Designing a minibinder against the type I-B CRISPR-associated protein Cas7/Cst2/DevR from Bacillota

Target sequence: MSKGLTMTMIFLAESANYGESLGNVATLKKITRGKGEQYTYISRQAIRYNIVEQLDEPLASLSAEGSGTKQVIQFDQHATIDKYPEVDLFGYMKTAKGDNALTRSAKVRLSNAVSLETYKGDTDFLTNMGLAKRLRENGDEKAMNSIAQSEIHRSFYRYTVTVDLDEIGIDRNVDIELSNEEKSRRVQKLLDTIQYLYRDIRGRRENLQPLFVVGGVYERKIRYLKM

Starting binder sequence: SEVEEKIEEILEELIEAFNSDDEDAEERILELMDELVELVVKLKMGKGRSKKVTIETENATVFMLSKFKSKELIKILKRVVKKVLKR

Computed backbone of the complex, before any changes:
């Protein structure tokens, strides 16, 4: 039986990940469905990056291994879960002595945050252009040009988080197990971070806080249900 | 409404899936969550009253919150995580 948390969240946002520019306009990354409908998204990597930054915990050092074009970015070989919550929660890959890699899979897994509404492009761009003109008239031309040069998609976005609660604070590669208090603290801080999640993008702060959550935690059976 | 009745049905199925030892329970949970999201969107997300459901069984806790304050979800999750990690 798995001891885990699974939860799906919906938040309201305007900016997904930006891809390549089209001229002076930064364009949103999109997923195309079978009937040509487009949906914007925030990648799970971008969500993870912001969670790790906003956990406000010590960050593990990175190193480049190899030479030339075959360099691989890894965590420092001494970055262990007791020191660095990010390698506990999100795993690692490190080269051990010789050619054997030590790996720890992510115990917190994320989906992309995909818009629930299709992207209909031109309307959002024109609204952004009108706002940029108003801000230029108030003298903030650099900020306004950035606003005018970006696609937006105001939509509900949905993503899912899974947490292997029975694996947090345990690393069998190096025979480390944290106290139950530290395991609980780390999971609670992760969830706290998700509840207040934000990102800074193109000069503004975007709220990723959930407006709707559904989820569950697997627990041991209770003889009497209290409803 | 029909949509609200379907939401209650899916919540009951979620409770059963979270209590299940079946090999496909995780896949079923994810499918039920997808269905629930679709229904919540049909209710035009954020309309109506605050809705907070927490159901505890021997093996699982299931929760659904709409129009909630972050402290409400944090409180539920902290309680449940502490129970799981102490066992």
């Amino acid at each position: 039986m798995s001891k885990g948390l699974t939860m799906t969240m919906i938040f309201l946002a305007e900016s997904a990940n930006y891809g390549e520019s089209l001229g002076n306009v930064a364009t949103l990354k999109k997923i195309t469905r079978g009937k040509g409908e487009q949906y914007t998204y925030i990648s799970r990597q971008a969500i993870r990056y912001n969670i790790v930054e906003q956990l406000d915990e010590p960050l593990a050092s990175l190193s480049a291994e190899g030479s030339g074009t075959k360099q691989v970015i890894q965590f420092d070989q001494h970055a262990t879960i007791d020191k660095y919550p990010e390698v506990d929660l999100f795993g690692y890959m490190k080269t051990a002595k010789g050619d054997n890699a030590l790996t720890r899979s992510a115990k917190v897994r994320l989906s992309n945050a995909v818009s629930l509404e299709t992207y209909k492009g031109d309307t959002d761009f024109l609204t952004n252009m009108g706002l940029a003109k108003r801000l230029r008239e108030n003298g903030d031309e650099k900020a306004m040009n950035s606003i005018a040069q970006s696609e937006i998609h105001r939509s509900f976005y949905r993503y899912t988080v899974t947490v292997d609660l029975d694996e947090i604070g345990i690393d069998r590669n190096v025979d480390i197990e944290l106290s139950n208090e530290e395991k609980s603290r780390r999971v609670q801080k992760l969830l706290d971070t998700i509840q207040y999640l934000y990102r800074d993008i193109r000069g503004r702060r975007e709220n990723l806080q959930p407006l709707f959550v559904v989820g569950g935690v697997y627990e041991r059976k209770i003889r009497y249900l209290k409803m | 409404s029909e949509v609200e009745e379907k939401i209650e049905e899916i919540l009951e199925e979620l409770i059963e899936a979270f209590n299940s030892d079946d090999e496909d329970a995780e896949e079923r949970i994810l499918e039920l969550m997808d269905e629930l999201v679709e229904l919540v969107v049909k209710l035009k997300m954020g309309k109506g009253r605050s809705k907070k459901v927490t159901i505890e069984t021997e093996n699982a806790t299931v929760f659904m919150l709409s129009k909630f304050k972050s402290k409400e979800l944090i409180k539920i999750l902290k309680r449940v995580v502490k129970k799981v990690l102490k066992r």

All structures and binding changes here come from a computational model's assessment of each variant's interface, not from measurement.

The first mutant, E26D, is flagged as probably looser than its parent sequence, the starting design. E26, in the binder's second helix, has no stable partner, whereas the shorter D26 forms a salt bridge with target R220. Elsewhere, binder F68 loses its packing against target P210 and F212, which may outweigh the new charge pair. The replacement is dropped.

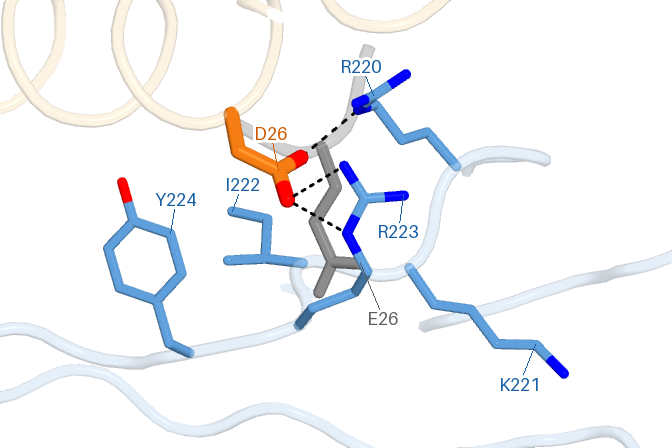
E26D near target R220 and Y224, with the old side chain in gray, the new one in orange and target residues in blue. Dashes in these pictures mark polar contacts in a single prediction; the discussion ignores those that don't recur across predictions.

S66A: a much better predicted binder. Position 66 lies in the binder's second strand, which pairs with the target strand around V213, and both serine and alanine rest against target F212. Removing the hydroxyl plausibly suits this greasy spot, since a polar group is costly to bury. Binder K78 also gains a salt bridge with target D192. This mutant becomes the parent sequence.

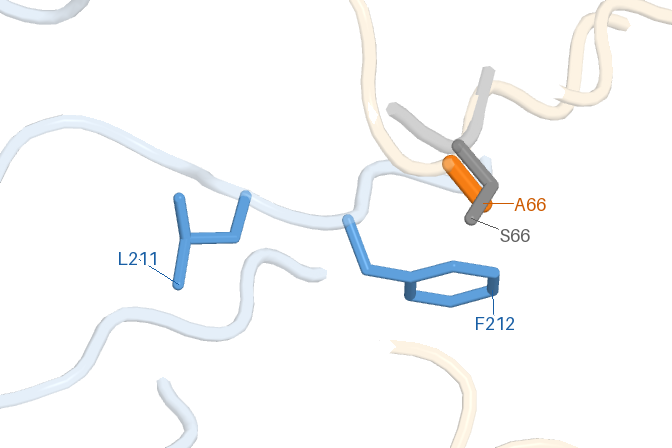
S66A beside target L211 and F212.

What E26L/K78E does to predicted binding is leave it about as is. Binder E26 only grazes the target, while L26 packs against target L225. In the third helix, E78 keeps the lysine's contact with target Q188 but gives up the salt bridge to D192. A gain and a loss may cancel, or neither may matter much. The parent sequence stays.

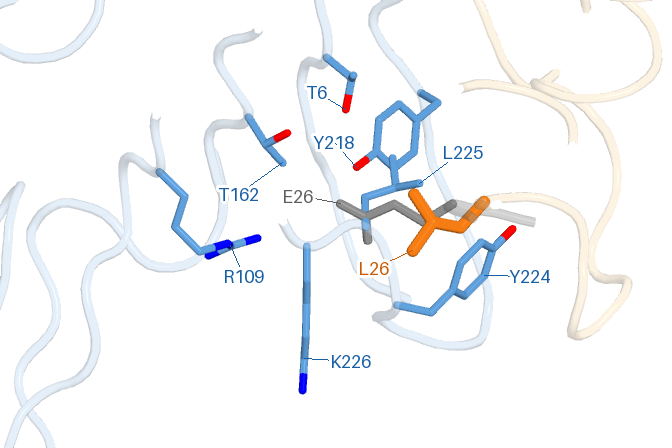
E26L among target residues including Y218, Y224 and L225.

Following V37A/L65K, modelled binding to the target is reduced. In the binder's second helix, V37 touches target I10, L116 and R158, and the smaller alanine no longer reaches L116. In the second strand, K65 keeps the leucine's backbone hydrogen bond to target V213. This mutant alone cannot apportion the loss, and neither replacement is kept.

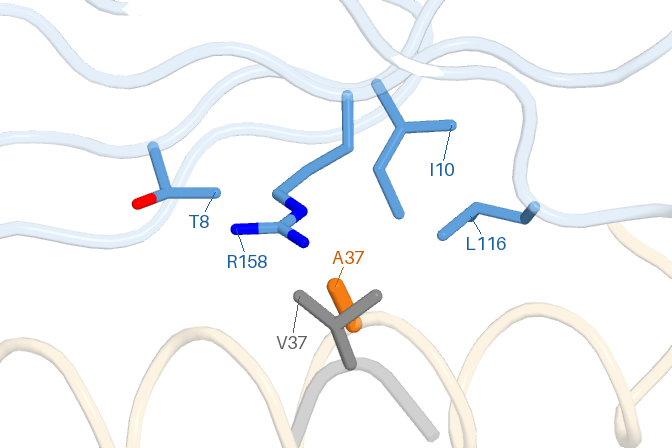
V37A facing target T8, I10, L116 and R158.

L65K alone is flagged as probably far looser than the parent sequence. The backbone bond to target V213 again survives, so the contacts at this position do not explain the drop. Binder F18, V37 and L73 each lose some packing, hinting that the leucine helps hold the binder's own shape. Lysine thus suffices for a loss, though why the pairing with V37A fares less badly is unclear.

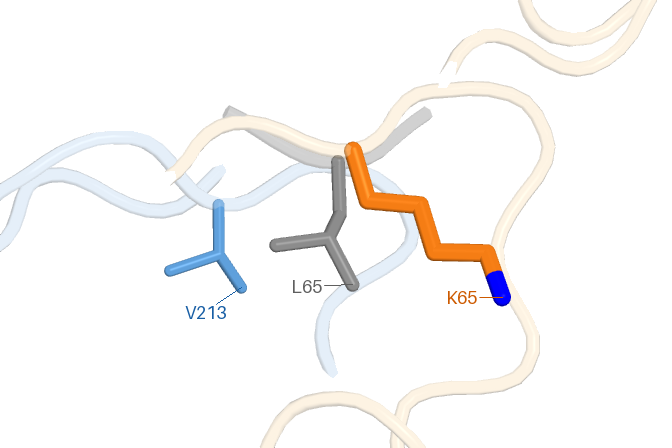
L65K beside target V213.

F68Y: a much worse binder in the prediction. F68, in the loop after the binder's second strand, lies against target P210, L211, F212 and V213. Y68 holds no lasting contact with the target here. The added hydroxyl probably needs a hydrogen-bond partner on this nonpolar patch and finds none in this mutant, so phenylalanine stays.

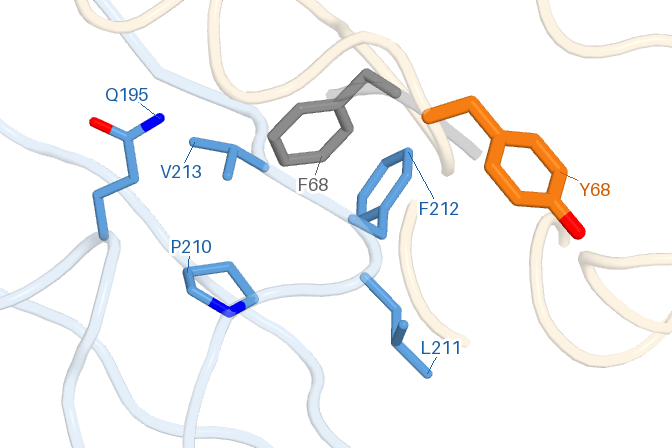
F68Y near target Q195 and the stretch from P210 to V213.

What K67F/V81M is expected to do to binding is weaken it greatly. Binder loop residue 67 keeps its backbone bond to target L211, and M81 in the third helix meets target L165 and V187 just as valine does. Nearby, binder L77 loses target M7 and binder L85 loses target L165. The longer methionine might nudge the helix outward, but the phenylalanine could also be responsible. Both are discarded.

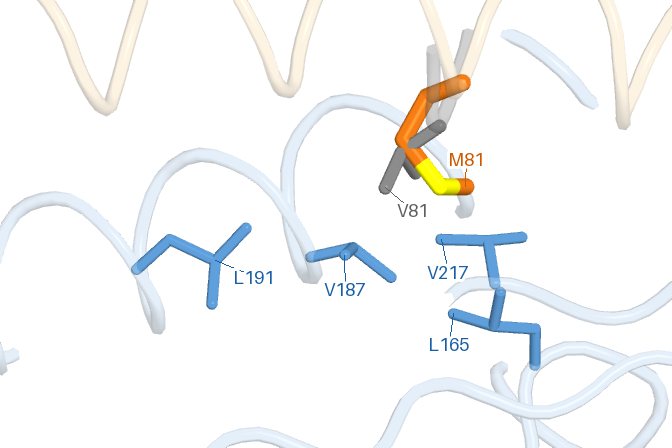
V81M among target L165, V187, L191 and V217.

Following F18R/E23D, predicted binding is sharply reduced, and the model cannot place the binder with confidence. In the parent sequence, F18 of the first helix covers target T6, G215, G216 and Y218, while binder loop residue E23 has no regular partner. Glycines leave a flat surface that suits an aromatic ring, so the charged arginine is the likelier cause, although it is not tested alone.

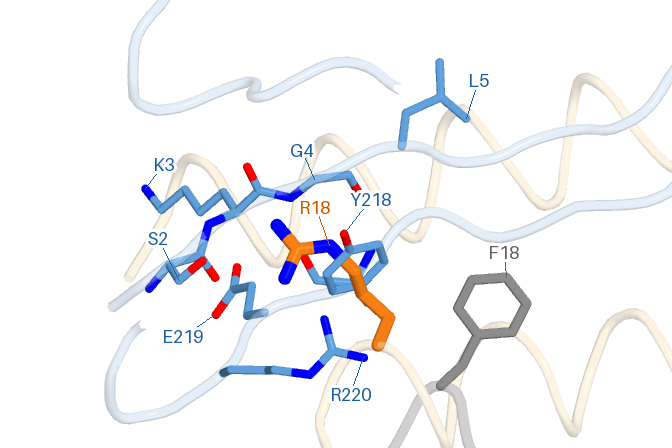
F18R, with the mutant laid onto the parent's pose, near target L5, Y218 and R220.

V40L is flagged as probably much looser than the parent sequence. V40, in the binder's second helix, sits against target F212, and with leucine there is no reliable model of the complex. The side chain stays hydrophobic, which suggests that its extra length or different branching does not fit.

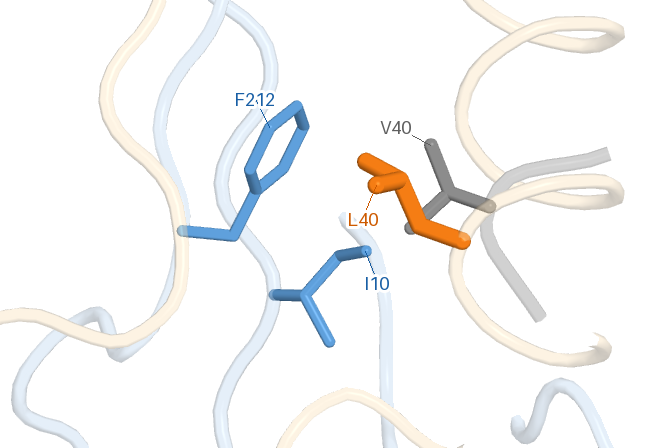
V40L next to target I10 and F212.

M64A/L65I: a far worse binder, as computed. In the binder's second strand, M64 spans target F212 and V214, but alanine reaches only V214. I65 retains the backbone bond to target V213. Binder F68 also loses contact with target P210 and F212. Uncovering F212 is a reasonable explanation, though the isoleucine may contribute, and the parent sequence is unchanged.

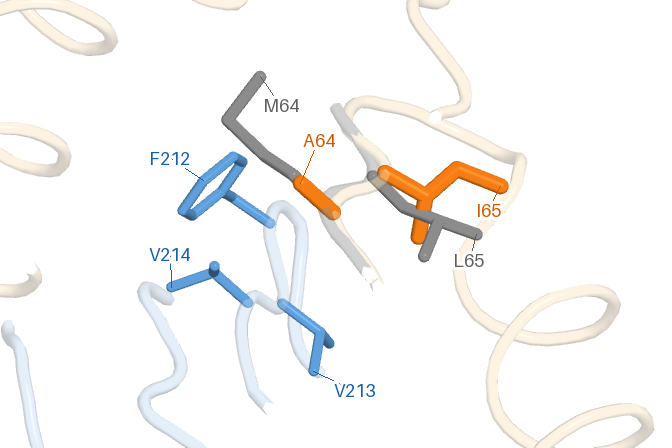
M64A/L65I along target F212, V213 and V214.

What F68Y/I74T does to modelled binding is leave it roughly unchanged. This time binder Y68 hydrogen-bonds to the backbone of target P210 and packs against L211, F212 and V213. In the third helix, I74 leans on target Q195 and Y196, whereas T74 hydrogen-bonds to Q195. Since F68Y alone does much worse, threonine appears to compensate, perhaps by letting the tyrosine settle with its hydroxyl satisfied. The pair offers no gain and is not kept.

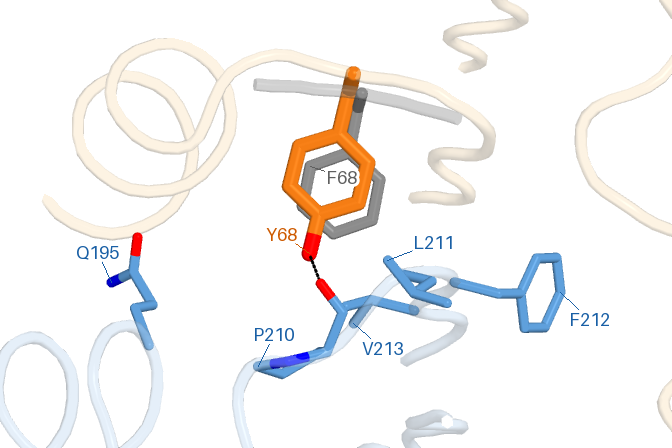
F68Y in the double mutant, near target Q195, P210 and F212.

Following F68L, computed binding to the target falls steeply. Binder L68 packs against target L211 and makes a backbone bond with it, but misses P210, F212 and V213, all of which phenylalanine reaches. Hydrophobicity alone seems insufficient on a patch that calls for a broad ring.

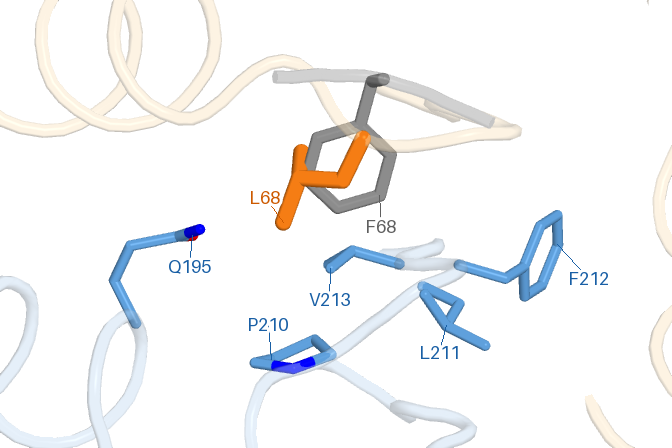
F68L near target P210, L211, F212 and V213.

F18Y/M33Q is flagged as probably looser than the parent sequence. Binder Y18 stays over target G215, G216 and Y218 and adds hydrogen bonds to T6 and the G216 backbone. In the second helix, M33 packs against target T6, T8, V214 and G215, while Q33 keeps only T8 and V214 and hydrogen-bonds to them. The new bonds may not repay the cost of taking polar groups out of water. Neither replacement is carried forward.

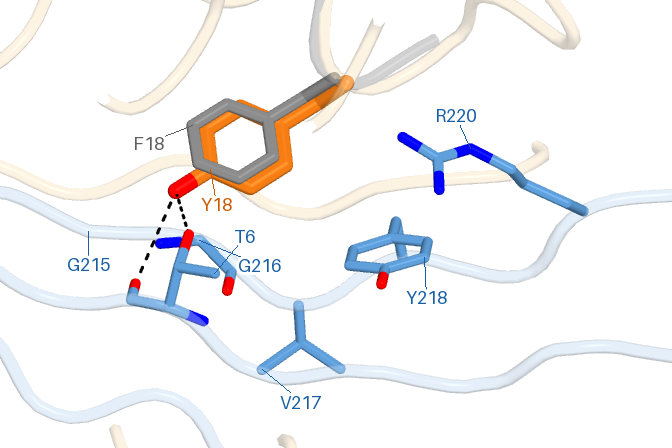
F18Y over target T6, G215, G216 and Y218.

E23D/F63R: a much worse predicted binder. F63, in the binder's second strand, nestles against target L5, M7, V213, G215 and G216, but R63 only skims the surface. The binder shifts, and its N59 and T61 lose their backbone bonds to target E219 and V217. Binder D23 merely brushes target K221. A charge at a hydrophobic anchor is the more plausible cause, though the replacements are not separated.

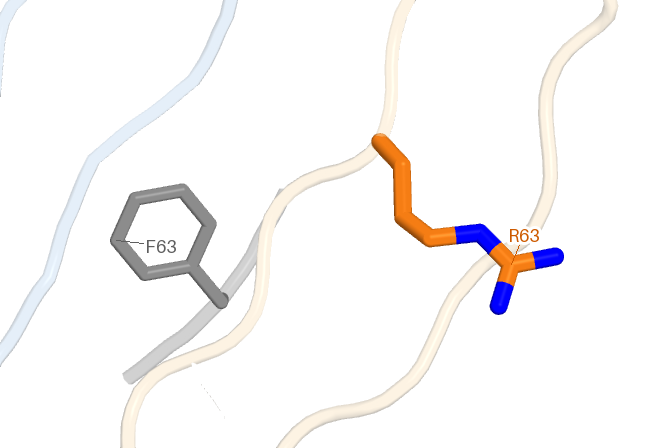
F63R, with the parent binder laid onto the new pose and no target residue close enough to be drawn.

What E26D/K67N does to predicted binding is strengthen it. Where binder E26 hardly engages the target, D26 forms a salt bridge with target R220 and packs against L225 and M227. Binder N67 keeps the backbone bond to target L211, and no contacts are lost elsewhere. E26D alone was unfavorable in the starting design, so the gain may depend on A66 or N67, or come from K67N itself. Both replacements join S66A in the new parent sequence.

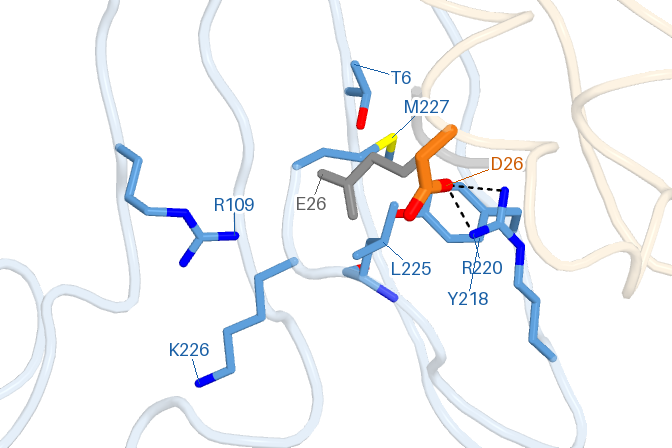
E26D near target R220, L225 and M227.

Following S20I/D22N, modelled binding is greatly reduced. Both positions lie in the loop after the binder's first helix. I20 keeps the serine's backbone bond to target R220, and residue 22 remains marginal, drifting from target Y224 toward R220 and R223. Binder D21 gains a salt bridge with target R223, while binder F18 and E23 lose target T6 and Y224. The loop may be rearranging, but the contacts give no clear reason for so large a drop. The mutant is set aside.

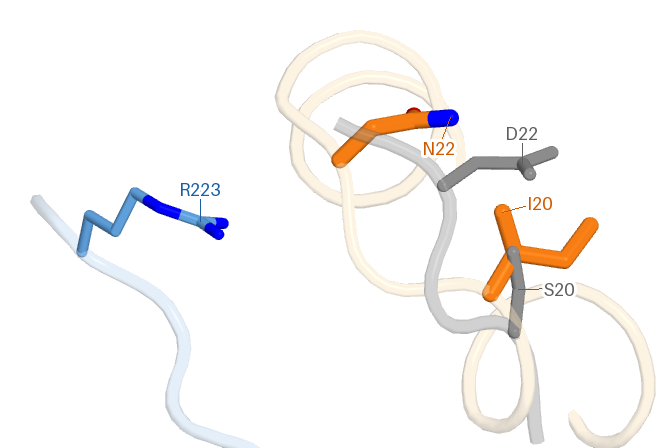
S20I/D22N near target R223.

F18Y/V37A is flagged as probably looser than the parent sequence. Binder Y18 hydrogen-bonds to the backbone of target G216 but loses the packing against T6. Binder A37 leaves target L116 and only grazes I10 and R158. Both replacements thin the packing, so either could account for the loss, and neither is kept.

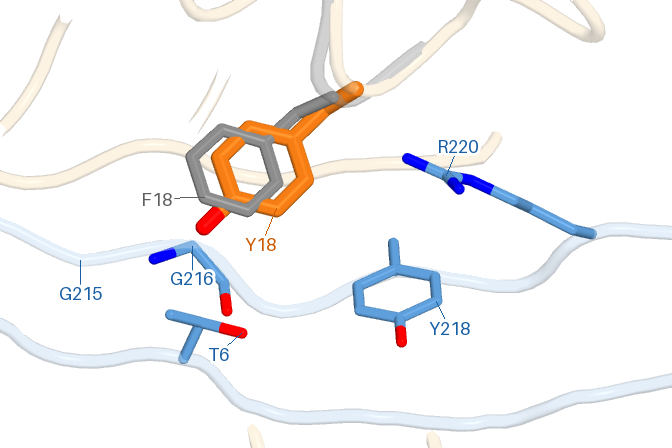
F18Y near target T6, G216, Y218 and R220.

The best design overall is E26D/S66A/K67N, which has a confidently modelled interface and is predicted to bind far better than the starting design.

Final binder sequence: SEVEEKIEEILEELIEAFNSDDEDADERILELMDELVELVVKLKMGKGRSKKVTIETENATVFMLANFKSKELIKILKRVVKKVLKR

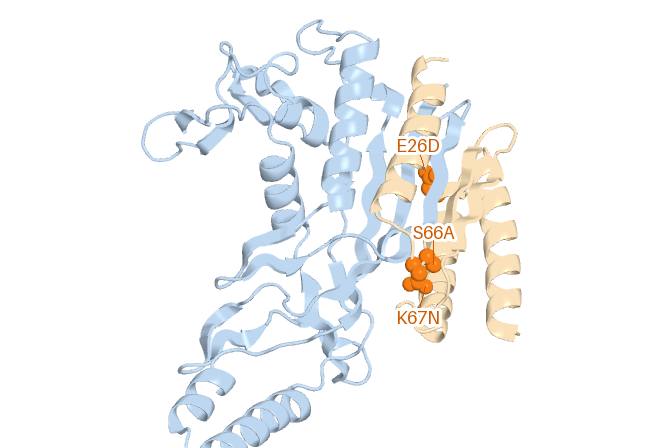
The final complex, with the target in pale blue, the binder in pale orange and the side chains that differ from the start as orange spheres.

The predictions favor a binder that pairs its backbone, from N59 to N67, with the target stretch from L211 to E219 and surrounds that pairing with well-fitted nonpolar side chains. These include phenylalanine at binder positions 18 and 63, around target G215 and G216, and at 68, over target P210 to V213. Around target F212, they favor alanine at binder position 66 and valine at 40, with methionine at 64 and leucine kept at 65. Binder M33, V37 and V81 also seem worth keeping, though they were only replaced in pairs. At the rim, aspartate at binder position 26 can pair with target R220, but it is favored only in the design that also carries A66 and N67.

The predictions argue against charge at binder positions 18, 63 and 65, a larger residue at 40, and leucine or an uncompensated tyrosine at 68. They also caution against changing binder S20 and D22 together, and against trading close hydrophobic packing for extra hydrogen bonds.